# Design review of a minibinder for Peptidase E

The target is Peptidase E from Actinomycetota.

Target sequence: MIICIQGGAEFSEKCREMDAYFLSLVPDLEITIFPGASEHERSAALTSENAIGYFASLGRKARRIKDLTDAQVLVLPGGSPRLLLESLVPHRDFLAGLPAIWGASAGAMVLAANTYLPDRGEQVAGLGFIPGRVQPHASSQHLAARTPGVWALAEHDGIVASLAEMNGELELPQLLRQFRKA

Starting binder sequence: MDEDIEVIREALRQFERGTMASASFMRALANKSSGYPLEAQRLLKQINDAIDDSDFPRIISLLKQLIEELEK

The predicted pose of the binder on its target:
Amino acid sequence: MIICIQGGAEFSEKCREMDAYFLSLVPDLEITIFPGASEHERSAALTSENAIGYFASLGRKARRIKDLTDAQVLVLPGGSPRLLLESLVPHRDFLAGLPAIWGASAGAMVLAANTYLPDRGEQVAGLGFIPGRVQPHASSQHLAARTPGVWALAEHDGIVASLAEMNGELELPQLLRQFRKA
Amino acid sequence: MDEDIEVIREALRQFERGTMASASFMRALANKSSGYPLEAQRLLKQINDAIDDSDFPRIISLLKQLIEELEK
Repeated sequence: MIICIQGGAEFSEKCREMDAYFLSLVPDLEITIFPGASEHERSAALTSENAIGYFASLGRKARRIKDLTDAQVLVLPGGSPRLLLESLVPHRDFLAGLPAIWGASAGAMVLAANTYLPDRGEQVAGLGFIPGRVQPHASSQHLAARTPGVWALAEHDGIVASLAEMNGELELPQLLRQFRKA
Repeated sequence: MDEDIEVIREALRQFERGTMASASFMRALANKSSGYPLEAQRLLKQINDAIDDSDFPRIISLLKQLIEELEK
């Protein structure tokens, strides 16, 4: 499985190098957008339309999905990490079998072992594809702190990693490339 | 337009709570805002620049101006 996690400002010009790299590693399958972090249908629709146009500009066909069993190269835009995690947890085993998962902001947070829920002020178990937890929208203070076990990702920043399955269990991810503003 | 204003008000509440939960919506809205008044389009660009800078006071101030502009 190829995993991309990003700090935010997804589907923007400054993310194109990172997303082109991610796409070079994934199968030539359809990009499937699940906007489950959106609290409103209007927000889900706009975010999905924006993502579809963005991936088309990178040469890839994309569509919105409502059923996670339709996922291929799964794309998880930002929003509420609580709402997104609630949708994804029942499908964890299916998601672990996907060729690729891409997550930005809330979508990155839910892929980690621990997910902070801002609206509840607590940490919960995430999907566990990436160790530790993700701090999206990282400020310069977050980045300077270098807190152990935390992926601090500023806007437009991210990582691409590989995760292999062995004996029906996922292995620890191997970092392939890190994208950071200089 | 009326649906968008309601969701923009929810975005304002989320930023007032100190969360980025509405950042993806605000970016998508700016990209689909060609039917908005020109001043609203300018405000949306400034809002997204402020989001990129994590400038919460500026995001909040600009969102209030955007809502006021769209309610004219």

The structures and binding effects described here may be plausible, but all are computed and none is measured.

## Helices 1 and 2 and their connecting loop

The first mutant has arginine in place of the binder's Gln14, and predicted affinity falls. Gln14, on helix 1, only grazes target Glu39. A salt bridge might seem within reach, but the mutant cannot be placed reliably on the target, so the contacts leave the loss unexplained.

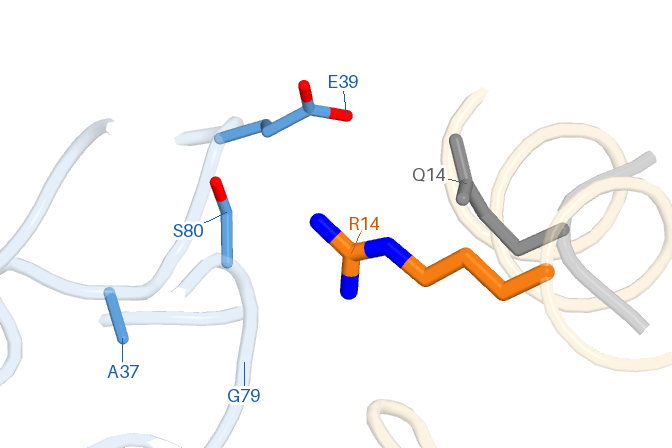
Arginine in place of Gln14 near target Glu39, with the old side chain gray, the new one orange and target residues blue. Each close-up shows one of several predicted models, with close polar atoms joined by dashes; the description keeps to bonds found in a majority of the models.

With leucine in place of Val7, isoleucine in place of Met20, tyrosine in place of Leu29 and glutamine in place of Lys32, computed binding goes down. In the baseline, still the starting design, Val7 rests against target His40 and Arg42, and Met20 against target His137. Lys32 leans on target Leu46, which Leu29 just brushes. The mutant's position is uncertain, and no single substitution can be blamed.

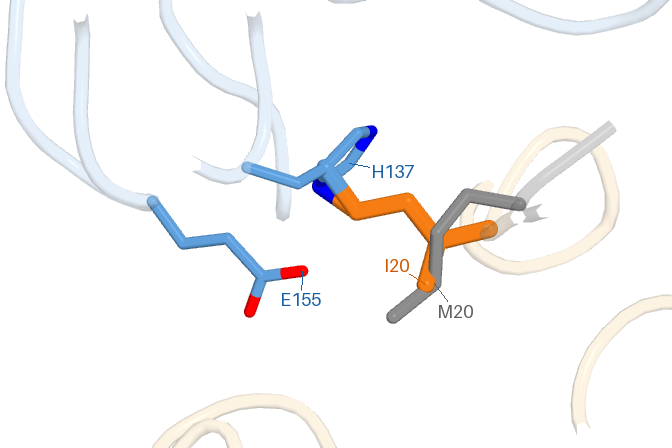
Isoleucine in place of Met20, with target His137 and Glu155.

Alone, glutamine in place of Lys32 leaves predicted affinity about the same. The glutamine still lies against target Leu46 and adds a hydrogen bond to its backbone. However, binder Val7 and Glu10 lose their packing against target Arg42 and His40 respectively, which may offset the gain. The baseline keeps lysine.

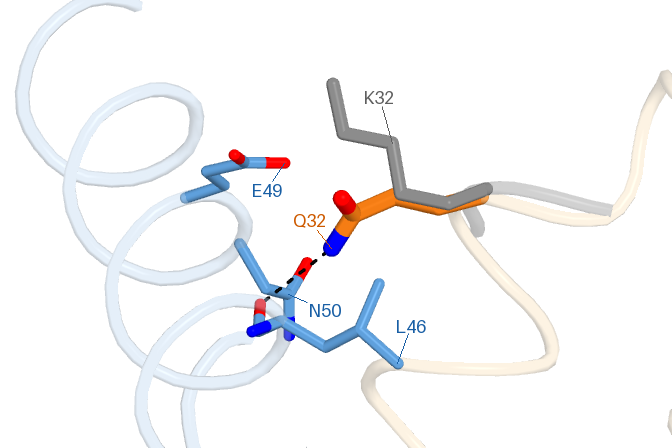
Glutamine in place of Lys32, with target Leu46, Glu49 and Asn50.

A mutant combining arginine in place of Asp4, asparagine in place of Glu10, tyrosine in place of Ala21 and leucine in place of Ser24 is predicted to bind worse. Arginine cannot keep Asp4's salt bridge to target Arg42, and leucine lacks the hydroxyl that bonds Ser24 to target Glu10 and the Gly78 backbone. Either loss could matter, though no dependable complex emerges to check this.

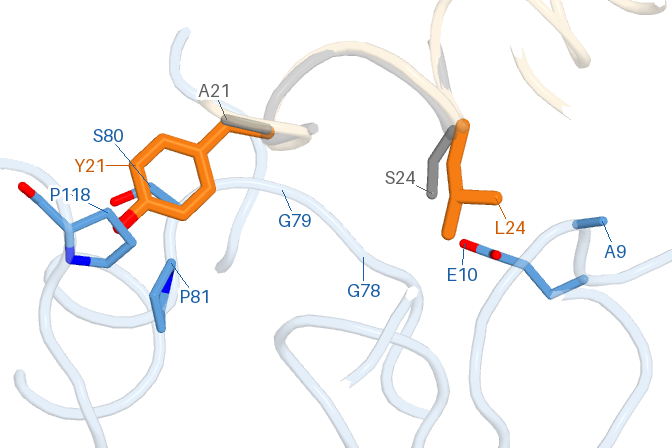
Leucine in place of Ser24 and tyrosine in place of Ala21, overlaid on the baseline pose near target Glu10, Gly78, Gly79 and Ser80.

Asparagine in place of Ala21 is predicted to boost binding. In the loop before helix 2, alanine skims target Gly79 and Ser80, while asparagine makes similarly faint contact with target Glu10, Gly78, Gly79 and Ser105. The binder also shifts: its Glu6 replaces Val7 and Glu10 against target His40, Val7 meets target Ser43, and its Glu10 hydrogen-bonds to the backbone of target Glu39. Binder Ser24 loses its bond to target Glu10. The gain may owe more to this repositioning than to asparagine's own contacts. This mutant becomes the baseline.

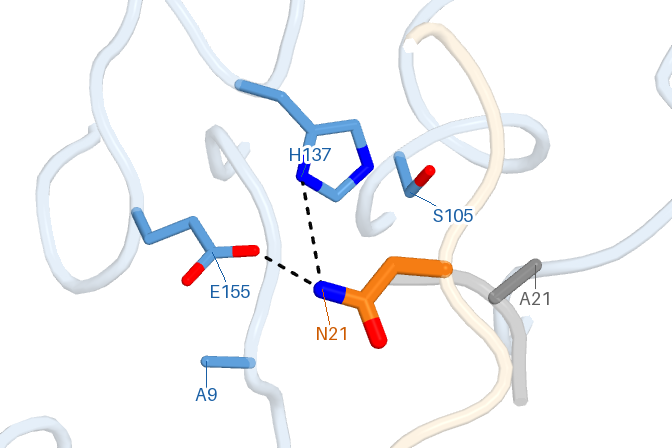
Asparagine in place of Ala21, with the old binder overlaid on the new pose near target Ala9, Ser105 and His137.

The predicted effect of isoleucine in place of Thr19, glutamate in place of Asn21, phenylalanine in place of Ala23 and aspartate in place of Ser24 is strongly negative. In the baseline, Thr19 sits against target Met109 and Pro118, with a backbone hydrogen bond to Ser105. Binder Ser24 touches target Phe11 and has a backbone hydrogen bond to Asn50, while Ala23 has no steady partner. Added bulk and charge may disturb this stretch, but the mutant has no trustworthy placement and the causes cannot be separated.

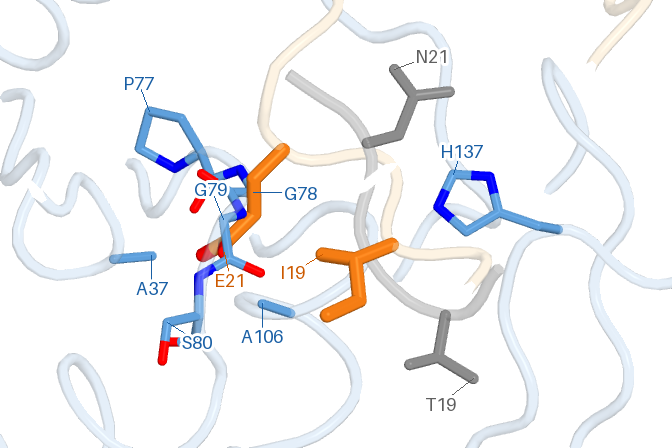
Isoleucine in place of Thr19 and glutamate in place of Asn21, overlaid on the baseline pose near target Gly78, Gly79 and Ser80.

## The loops facing target Glu155 and Gly79 to Pro81

Predicted affinity falls with asparagine in place of Ser54. The serine, in the loop after helix 3, hydrogen-bonds to target Glu155. Asparagine can also donate such bonds, but its geometry may suit the site less well; its contacts remain unresolved.

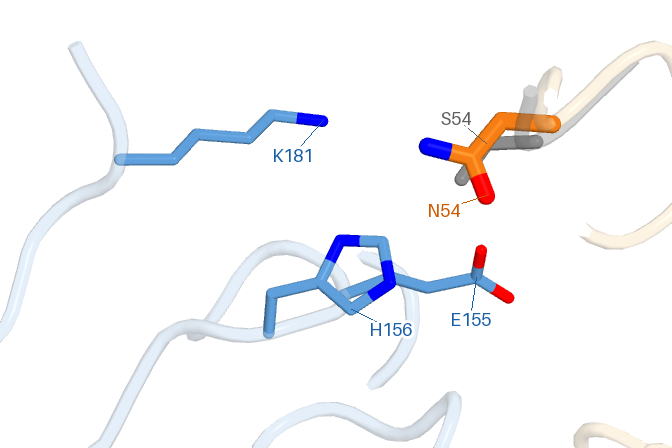
Asparagine in place of Ser54, with target Glu155, His156 and Lys181.

With glutamine in place of Arg13, glutamate in place of Asn21, leucine in place of Ile51 and valine in place of Ser54, computed binding goes up. Glu21 now packs along target Gly79, Ser80 and Pro81. Val54 trades the hydrogen bond to target Glu155 for packing, Leu51 stays marginal, and Gln13 gives up a salt bridge to target Glu39. The binder shifts again, returning its Val7 and Glu10 to target His40 and restoring the bond from Ser24 to target Glu10. Fuller contact at position 21 may contribute, but it is not isolated, and the same glutamate appears in an earlier unfavorable combination. All four substitutions enter the baseline.

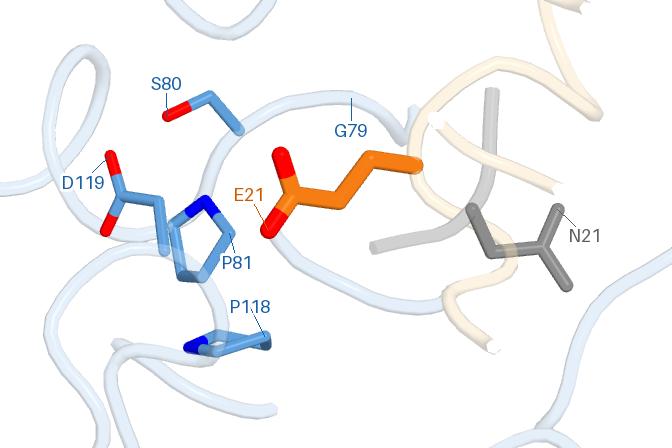
Glutamate in place of Asn21, with the old binder overlaid on the new pose near target Gly79, Ser80 and Pro81.

Together, lysine in place of Asp4, valine in place of Glu21, methionine in place of Ala28 and valine in place of Leu51 are predicted to diminish binding greatly. No clear binding arrangement results. Plausible causes include a positive charge facing target Arg42, reduced reach toward target Gly79 to Pro81, and crowding where Ala28 meets target Leu46 and Asn50.

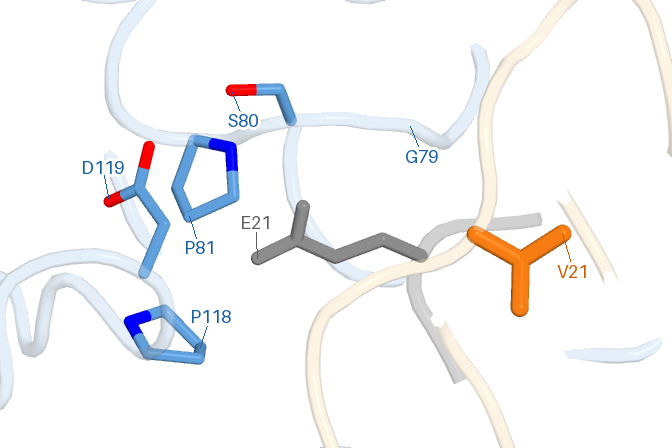
Valine in place of Glu21, overlaid on the baseline pose near target Gly79, Ser80 and Pro81.

A mutant with aspartate in place of Glu3, tyrosine in place of Glu21, isoleucine in place of Ala28 and methionine in place of Leu29 is predicted to bind far worse. All four replaced residues touch the target, including Glu3 at target Arg42 and Leu29 at target Leu46. Bulk at position 21 or 28 is a reasonable suspect, but the modelled complex is too uncertain to say.

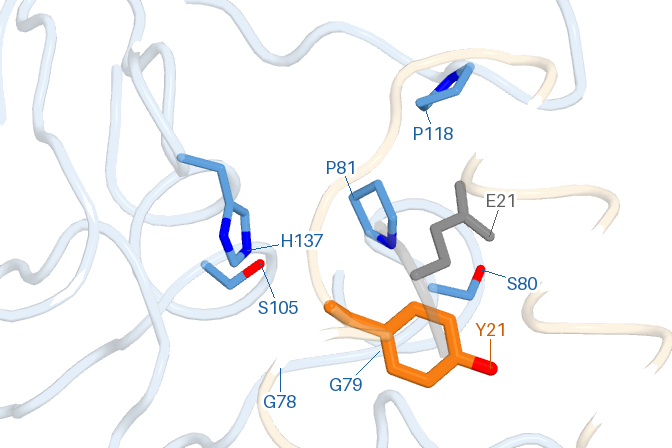
Tyrosine in place of Glu21, with target Gly78 to Pro81, Ser105 and His137.

## Helix 2 and the contact with target Arg42

With methionine in place of Phe25, predicted affinity rises. Both side chains lie against Ser43 and Leu46 on a target helix, so the contacts alone do not explain the gain. Flexible methionine may follow that surface more closely than a rigid ring does. It is carried into the baseline.

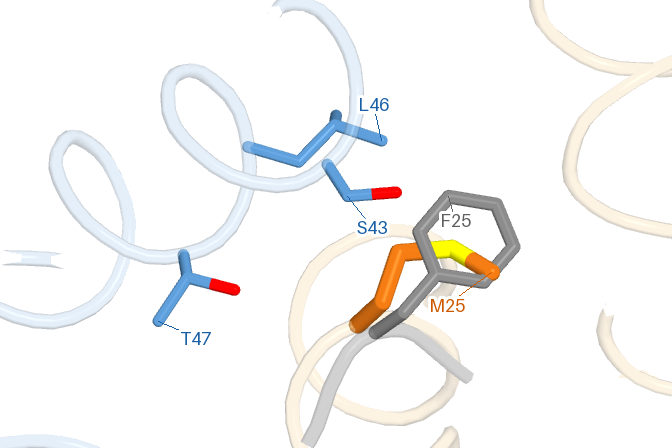
Methionine in place of Phe25, with target Ser43, Leu46 and Thr47.

Lysine in place of Arg27 sends computed binding sharply down. The arginine packs against target Ala9 and forms a salt bridge with target Glu155, whereas the lysine mutant has no well-defined docking position. Positive charge alone seems insufficient, and arginine's reach and broad guanidinium group may be needed.

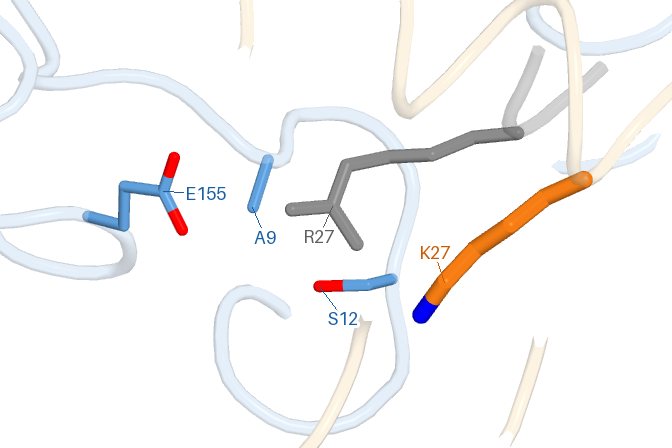
Lysine in place of Arg27, with target Ala9, Ser12 and Glu155.

For valine in place of Arg27, the predicted effect is strongly negative. The short side chain loses both target Ala9 and Glu155 and only grazes Asn50, which supports the inference that this site calls for arginine.

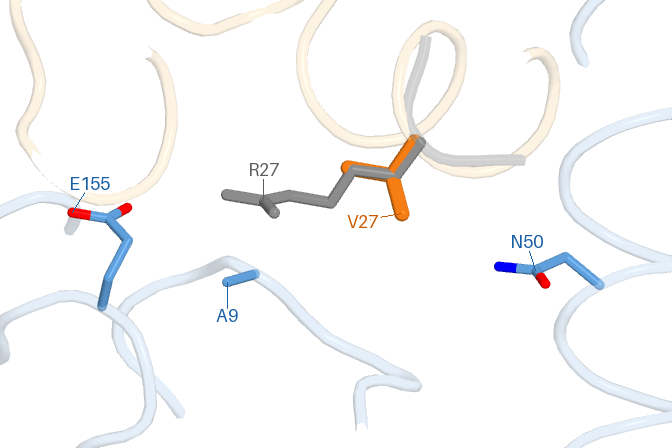
Valine in place of Arg27, with target Ala9, Asn50 and Glu155.

Tryptophan in place of Asp4, on helix 1, is predicted to diminish binding severely. It removes the charge that pairs with target Arg42, and the binder can no longer be positioned with confidence. The earlier combinations containing arginine or lysine here also lose ground, consistent with an important salt bridge.

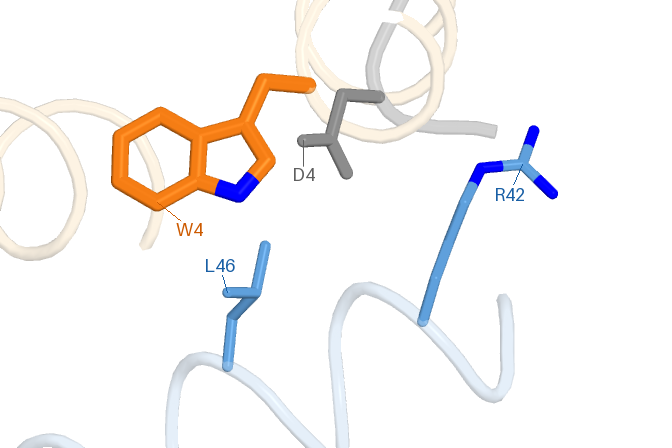
Tryptophan in place of Asp4, with target Arg42 and Leu46.

With valine in place of Ala28, predicted affinity falls steeply. Valine keeps contact with target Leu46 and Asn50 and adds Thr47, while binder Thr19 gains target Pro118. However, the hydrogen bonds from binder Glu10 to target His40 and from Ser24 to the target Gly78 backbone disappear. Binder Leu29 also leaves target Leu46, and Asp52 approaches the like charge of target Glu155. The branched side chain probably wedges helix 2 out of position, which fits the losses in the combinations carrying methionine or isoleucine here.

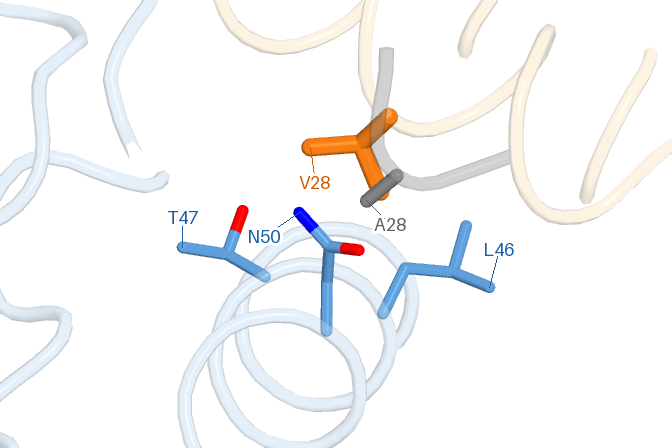
Valine in place of Ala28, with target Leu46, Thr47 and Asn50.

## The whole interface

The best design has glutamine in place of Arg13, glutamate in place of Ala21, methionine in place of Phe25, leucine in place of Ile51 and valine in place of Ser54. It is predicted to bind far better than the start, with a confidently modelled interface.

Final binder sequence: MDEDIEVIREALQQFERGTMESASMMRALANKSSGYPLEAQRLLKQINDALDDVDFPRIISLLKQLIEELEK

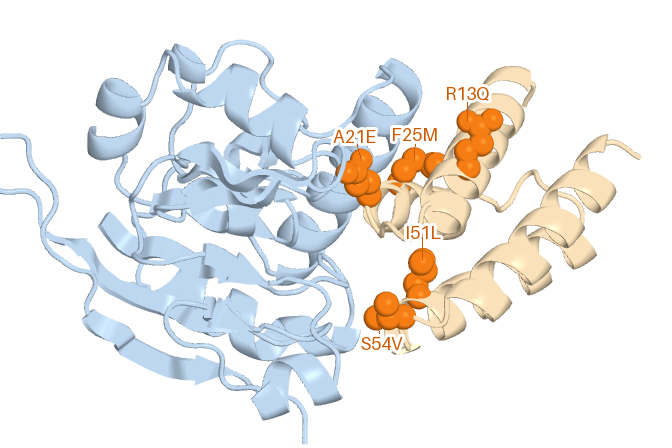
The final complex, with the target pale blue, the binder pale orange and side chains that differ from the start as orange spheres.

The predictions favor a binder whose helix 2 sits close against the target's Ser43 to Asn50 stretch, with a small alanine at position 28 and methionine over phenylalanine at 25. They also favor two charge pairs, binder Asp4 with target Arg42 and binder Arg27 with target Glu155.

Evidence from combinations alone tentatively supports a hydrogen-bonding serine at 24, glutamate at 21 against the target's Gly79 loop, and valine at 54. Position 32 accepts lysine or glutamine. The predictions argue against enlarging Ala28, removing the acid at 4, replacing Arg27 even with lysine, and introducing arginine at 14 or asparagine at 54.